A phenylalanine sits on a loop of this target, with a second phenylalanine right beside it at the end of a helix. The target is an HTH LysR-type domain-containing protein from Tetragenococcus, and the binder is a 124-residue nanobody. All structures and binding effects here are computed, not measured in a laboratory.

Target sequence: MKIQDLIYFKHLVDSTSFTKTAETFFVSQPSISLTLKRLEEEFNVQLITRDRTSRNFQLRPEGEILYKNAGKIIDLLTATKQEMDNLETQTVQLGFLPTIGGFYLPKMLPAMSKLTPIYT

Starting nanobody, numbered sequentially rather than by an antibody scheme: QVQLVESGGGLVQAGGSLKVSCAASGRTFDFAIEAWFRQAPGKEREFVSGIGSDGGTAYADSVKGRFTISRDNTKNTVSLQMDSLKPEDTAVYYCAAVVFKTGPGTSPSAYDYWGQGTQVTVSS

That loop residue is the target's Phe26, and its neighbour is Phe25. The binder's Ile33, Phe47, Ala58 and Thr106 start out gathered around Phe26. Each variant mutates the working design, the best binder so far, and is compared with it.

What happens to affinity with leucine in place of Ile51, a CDR2 residue that grazes the target's Phe26?

Prediction: Affinity holds steady. Leucine makes the same glancing contact, so branching seems to matter little here. Ile51 stays.

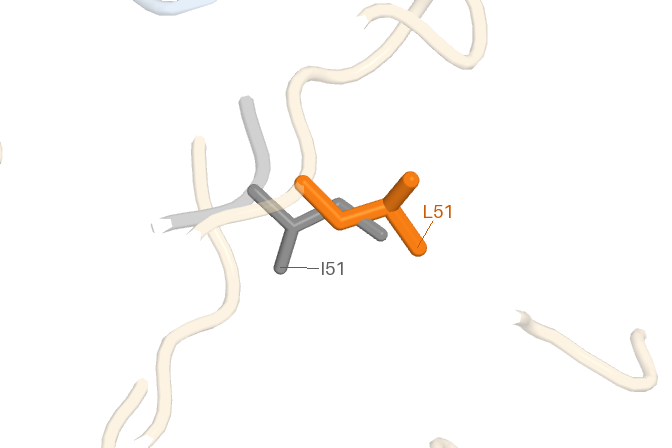
Leucine in place of Ile51, with the old side chain gray, the new one orange, and no target residue (blue in other close-ups) near enough to draw. Here and below, any dashes link polar atoms that lie close in one sampled model; the description keeps to bonds found in a majority of the models.

Tyr113 in CDR3 just brushes the target's Lys81. Does tryptophan in its place make a better, worse or equivalent binder?

Prediction: Equivalent. The variant cannot be placed confidently on the target, so its contacts are unknown. Tyr113 stays.

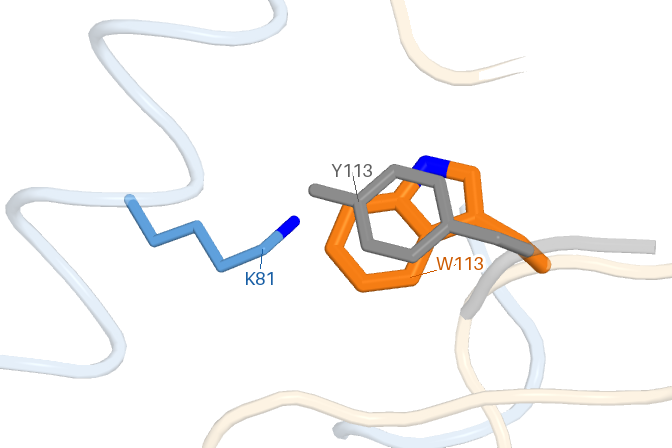
Tryptophan in place of Tyr113, with the target's Lys81.

Is binding enhanced by proline in place of Ile33, which packs from CDR1 against the target's Phe25 and Phe26?

Prediction: Yes, enhanced, and this becomes the working design. Proline keeps both contacts. The binder's Ser53 gains a hydrogen bond to the target's Gln4 and Pro104 settles on Phe25, while Phe100 leaves Ile7. A stiffer CDR1 may help seat the neighbouring loops.

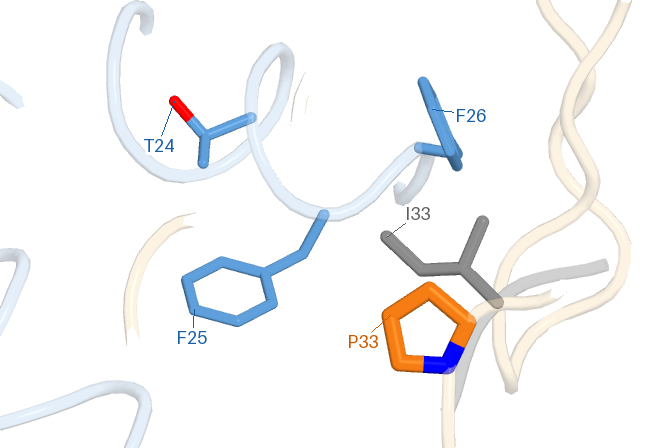
Proline in place of Ile33, with the target's Thr24, Phe25 and Phe26.

What happens to affinity with methionine in place of Tyr111, a CDR3 residue that lightly touches the target's Phe26?

Prediction: Affinity falls, so Tyr111 stays. Methionine makes no lasting contact, and the binder's Pro33 and Pro104 lose their packing on the phenylalanines, although Lys101 meets Phe25. The tyrosine may support the binder's own loop structure.

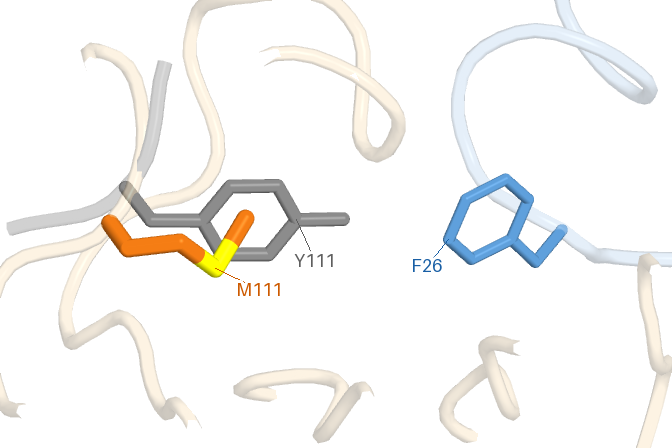
Methionine in place of Tyr111, with the target's Phe26.

Asp112 in CDR3 has no stable target contact in the working design. Is serine in its place better, worse or equivalent?

Prediction: Equivalent, and Asp112 stays. Serine finds no partner either. The binder's Lys101 and Thr102 gain packing while Pro33 and Ser53 lose contacts, changes that may offset each other.

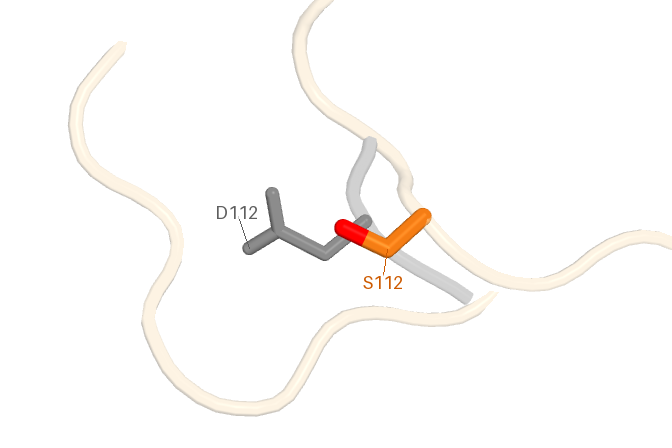
Serine in place of Asp112, with no target residue near enough to draw.

Asp54 in CDR2 packs on the target's Val27 and hydrogen-bonds to Ser28, including its backbone, and to Ser31. Is binding enhanced by leucine in its place?

Prediction: No, greatly diminished, and Asp54 stays. No reliable pose emerges. Leucine is similar in shape but cannot accept hydrogen bonds through its side chain, a likely cost beside these serines.

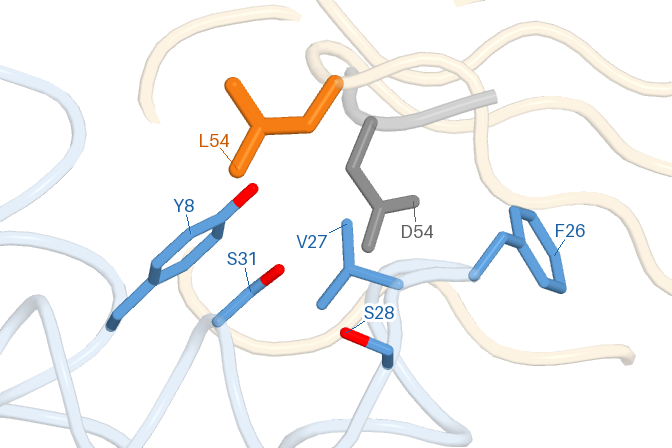
Leucine in place of Asp54, with the target's Val27, Ser28 and Ser31.

What happens to affinity with arginine in place of Pro104, which rests on the target's Phe25 from CDR3?

Prediction: Affinity holds steady, and Pro104 stays. The binder shifts, with arginine only skimming the target's Thr24. The binder's Pro33 and Ser53 lose contacts, but Lys101 engages Phe25 and Thr102 reaches Ile7, perhaps compensating.

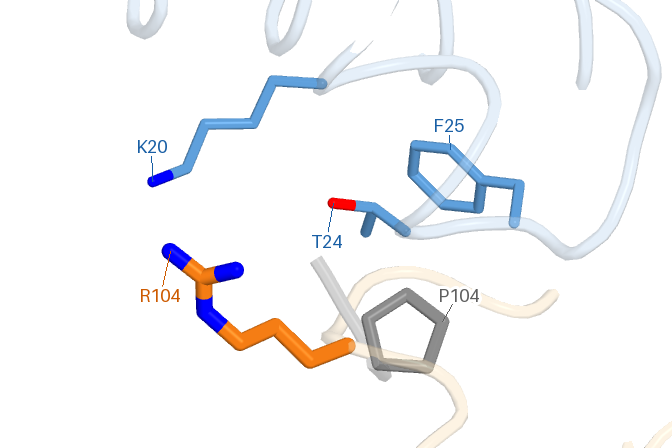
Arginine in place of Pro104, with the target's Lys20, Thr24 and Phe25.

In CDR2, Gly52 hydrogen-bonds backbone to backbone with the target's Phe26, which Thr57 grazes. Are leucine in place of Gly52 and tryptophan in place of Thr57 together better, worse or equivalent?

Prediction: A much worse binder, with no dependable pose. Added bulk may keep the backbones apart, though neither mutation can be blamed alone. Both are dropped.

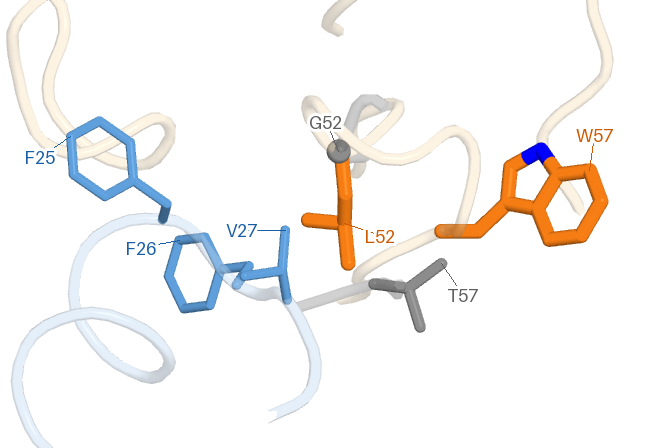
Leucine in place of Gly52 and tryptophan in place of Thr57, with the target's Phe25, Phe26 and Val27.

The binder's Ser53 hydrogen-bonds to the target's Gln4 and Tyr8, while Asp54 holds Val27, Ser28 and Ser31. Is binding enhanced by aspartate in place of Ser53 plus glutamate in place of Asp54?

Prediction: No, diminished, and neither is kept. The pose is uncertain. Adjacent negative charges or glutamate's extra length could be responsible, and this variant cannot separate them.

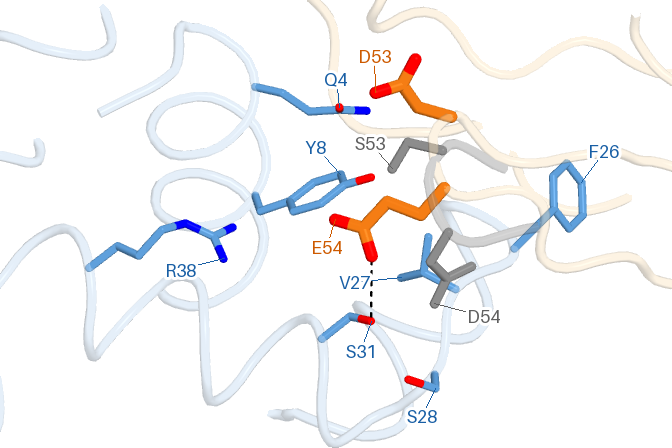
Aspartate in place of Ser53 and glutamate in place of Asp54, with target residues including Gln4, Tyr8, Ser28 and Ser31.

The binder's Pro33 packs on both target phenylalanines, while Ser109 in CDR3 has no steady contact. What happens to affinity with isoleucine back in place of Pro33 and glutamate in place of Ser109?

Prediction: Affinity rises sharply, giving a new working design. Isoleucine covers both rings. The binder's Ala32 and Lys101 engage the target's Gln4 and Phe100 regains Ile7, while Ser53 loses its hydrogen bonds and Pro104 leaves Phe25.

Glu109 is now the only difference from the start, so it accounts for the predicted gain over that design. It has no steady target contact, however, so the effect is presumably indirect.

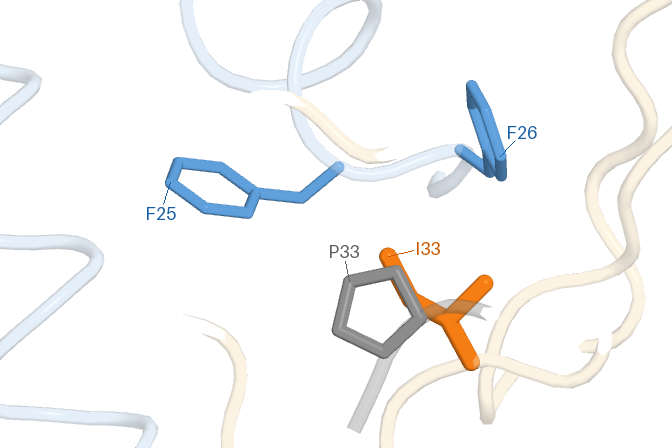
Isoleucine in place of Pro33, with the target's Phe25 and Phe26.

Lys101 in CDR3 hydrogen-bonds through its backbone to the target's Gln4. Is histidine in its place better, worse or equivalent?

Prediction: A much worse binder, so Lys101 stays. Histidine keeps the bond and packs on the target's Phe25, but the pose shifts. The binder's Pro104 comes off Thr24, while Asp54 adds packing on Ser31. A rigid ring may fit less easily than flexible lysine.

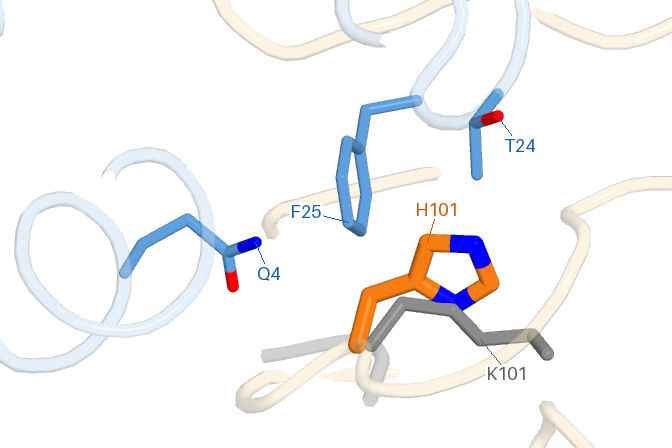
Histidine in place of Lys101, with the target's Gln4, Thr24 and Phe25.

Is binding enhanced by serine in place of Asp54, the binder's link to the target's Val27, Ser28 and Ser31?

Prediction: No, greatly diminished, and Asp54 stays. The complex cannot be modelled confidently. Serine is polar, but its short, neutral side chain probably cannot reproduce the carboxylate's bonding.

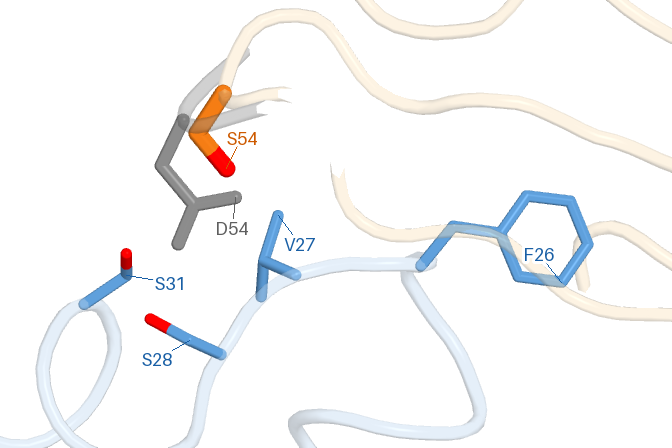
Serine in place of Asp54, with the target's Val27, Ser28 and Ser31.

The binder's Asp54 bonds to the target's Ser28 and Ser31, and in this working design Asp112 forms a salt bridge with Lys81. What happens to affinity with glutamine in place of both aspartates?

Prediction: Affinity falls steeply, with no trustworthy pose, and both aspartates stay. The other results at position 54 make it the likelier cause, but losing the salt bridge may contribute.

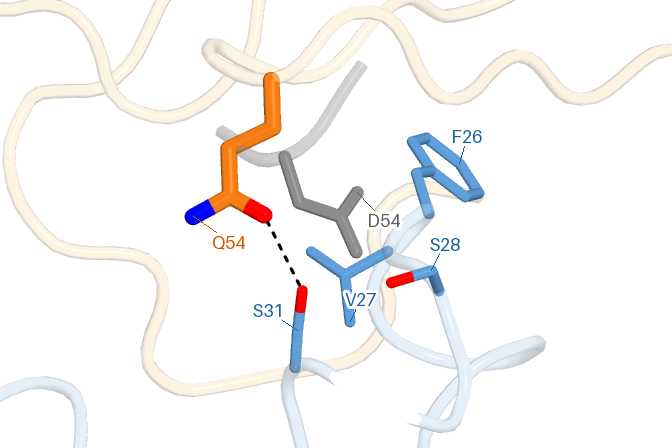
Glutamine in place of Asp54, with the target's Val27, Ser28 and Ser31.

Gly105 in CDR3 pairs its backbone with that of the target's Thr24. Is leucine in its place better, worse or equivalent?

Prediction: A much worse binder, with no clear placement on the target. Glycine probably permits a close approach or a backbone turn that leucine cannot match. Gly105 stays.

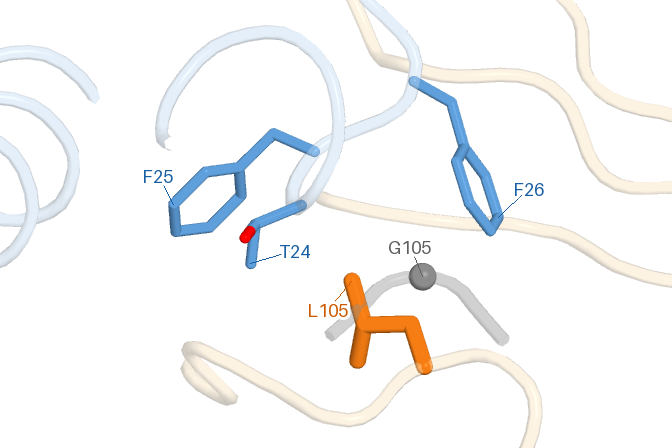
Leucine in place of Gly105, with the target's Thr24, Phe25 and Phe26.

Is binding enhanced by asparagine in place of Pro104, which now packs on the target's Thr24?

Prediction: No, greatly diminished, so Pro104 stays. Asparagine hardly reaches Thr24, and the binder's Ala32 loses the target's Gln4. Arginine was tolerated in an earlier working design, so proline's value may depend on the pose or on what replaces it.

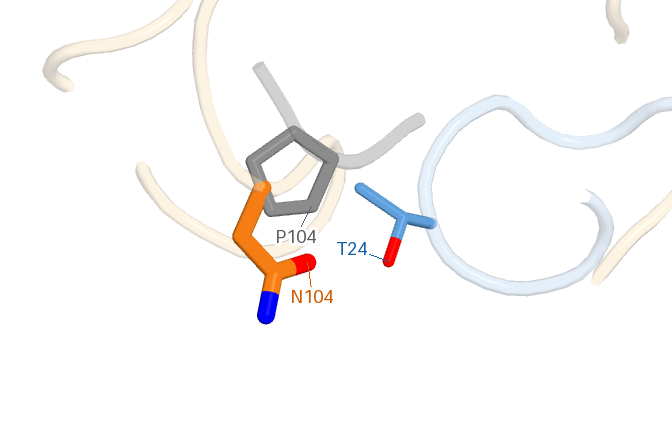
Asparagine in place of Pro104, with the target's Thr24.

What happens to affinity with alanine in place of Lys101, whose backbone bonds to the target's Gln4?

Prediction: Affinity rises, and alanine joins the working design. It keeps the bond and packs on the target's Phe25, while the binder's Thr102 takes over Ile7 from Phe100. Histidine also reached Phe25, so the advantage probably lies in making that contact without crowding.

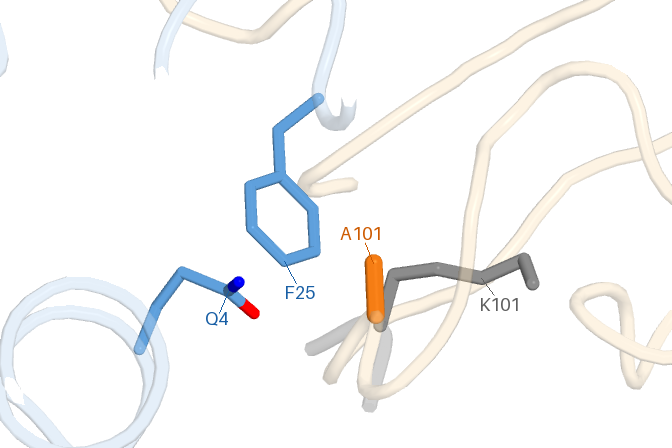
Alanine in place of Lys101, with the target's Gln4 and Phe25.

Asp54 still holds the target's Val27, Ser28 and Ser31. Is glutamate in its place, this time alone, better, worse or equivalent?

Prediction: A much worse binder, and Asp54 stays. The pose shifts, and glutamate keeps only a hydrogen bond to Ser31. The charge is unchanged, so the extra carbon probably carries the carboxylate out of position.

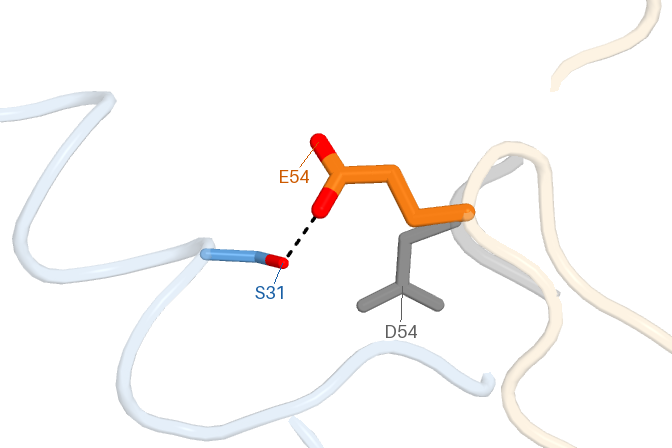
Glutamate in place of Asp54, with the target's Ser31 and the old binder laid onto the new pose.

Is binding enhanced by glutamate in place of Gly52, the backbone partner of the target's Phe26?

Prediction: No, greatly diminished, and Gly52 stays. Glutamate packs on Phe26 and Val27, but the backbone bond disappears and the binder shifts, pulling Asp54 off the target's Val27 and Ser28. There seems to be little room for a side chain.

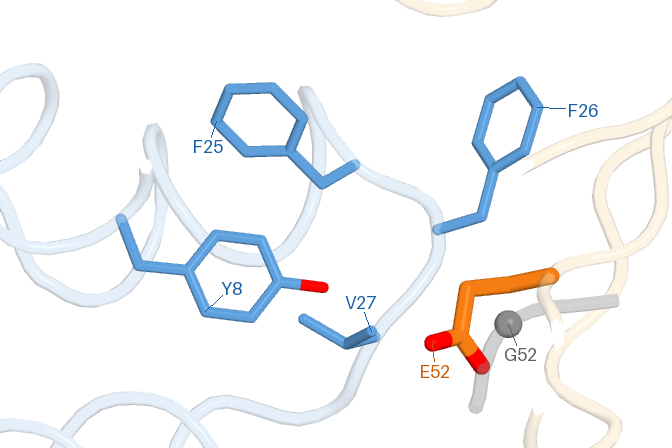
Glutamate in place of Gly52, with the target's Tyr8, Phe25, Phe26 and Val27.

The best design overall carries alanine in place of Lys101 and glutamate in place of Ser109. It is predicted to bind far better than the start, with a confidently modelled interface.

Final sequence: QVQLVESGGGLVQAGGSLKVSCAASGRTFDFAIEAWFRQAPGKEREFVSGIGSDGGTAYADSVKGRFTISRDNTKNTVSLQMDSLKPEDTAVYYCAAVVFATGPGTSPEAYDYWGQGTQVTVSS

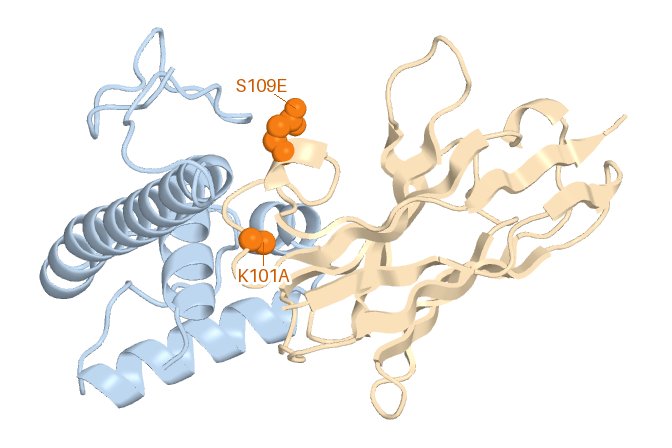
The final complex, with the target pale blue, the binder pale orange and side chains that differ from the start as orange spheres.

The predictions favor a binder that surrounds the target's Phe26 with largely nonpolar packing, here from Ile33, Phe47, Ala58 and Thr106. Glycines at binder positions 52 and 105 pair with the backbones of the target's Phe26 and Thr24, and aspartate at 54 has the length and charge to suit Ser28 and Ser31.

They also favor a small residue at binder position 101 against the target's Phe25 and Gln4, proline at 104 against Thr24, and packing on Ile3 and Ile7 from the binder's Phe100 and Thr102. Tyr111 and Glu109 appear to help indirectly. The things to avoid are bulk at either glycine, histidine at 101, asparagine at 104, and replacing Asp54, even with glutamate.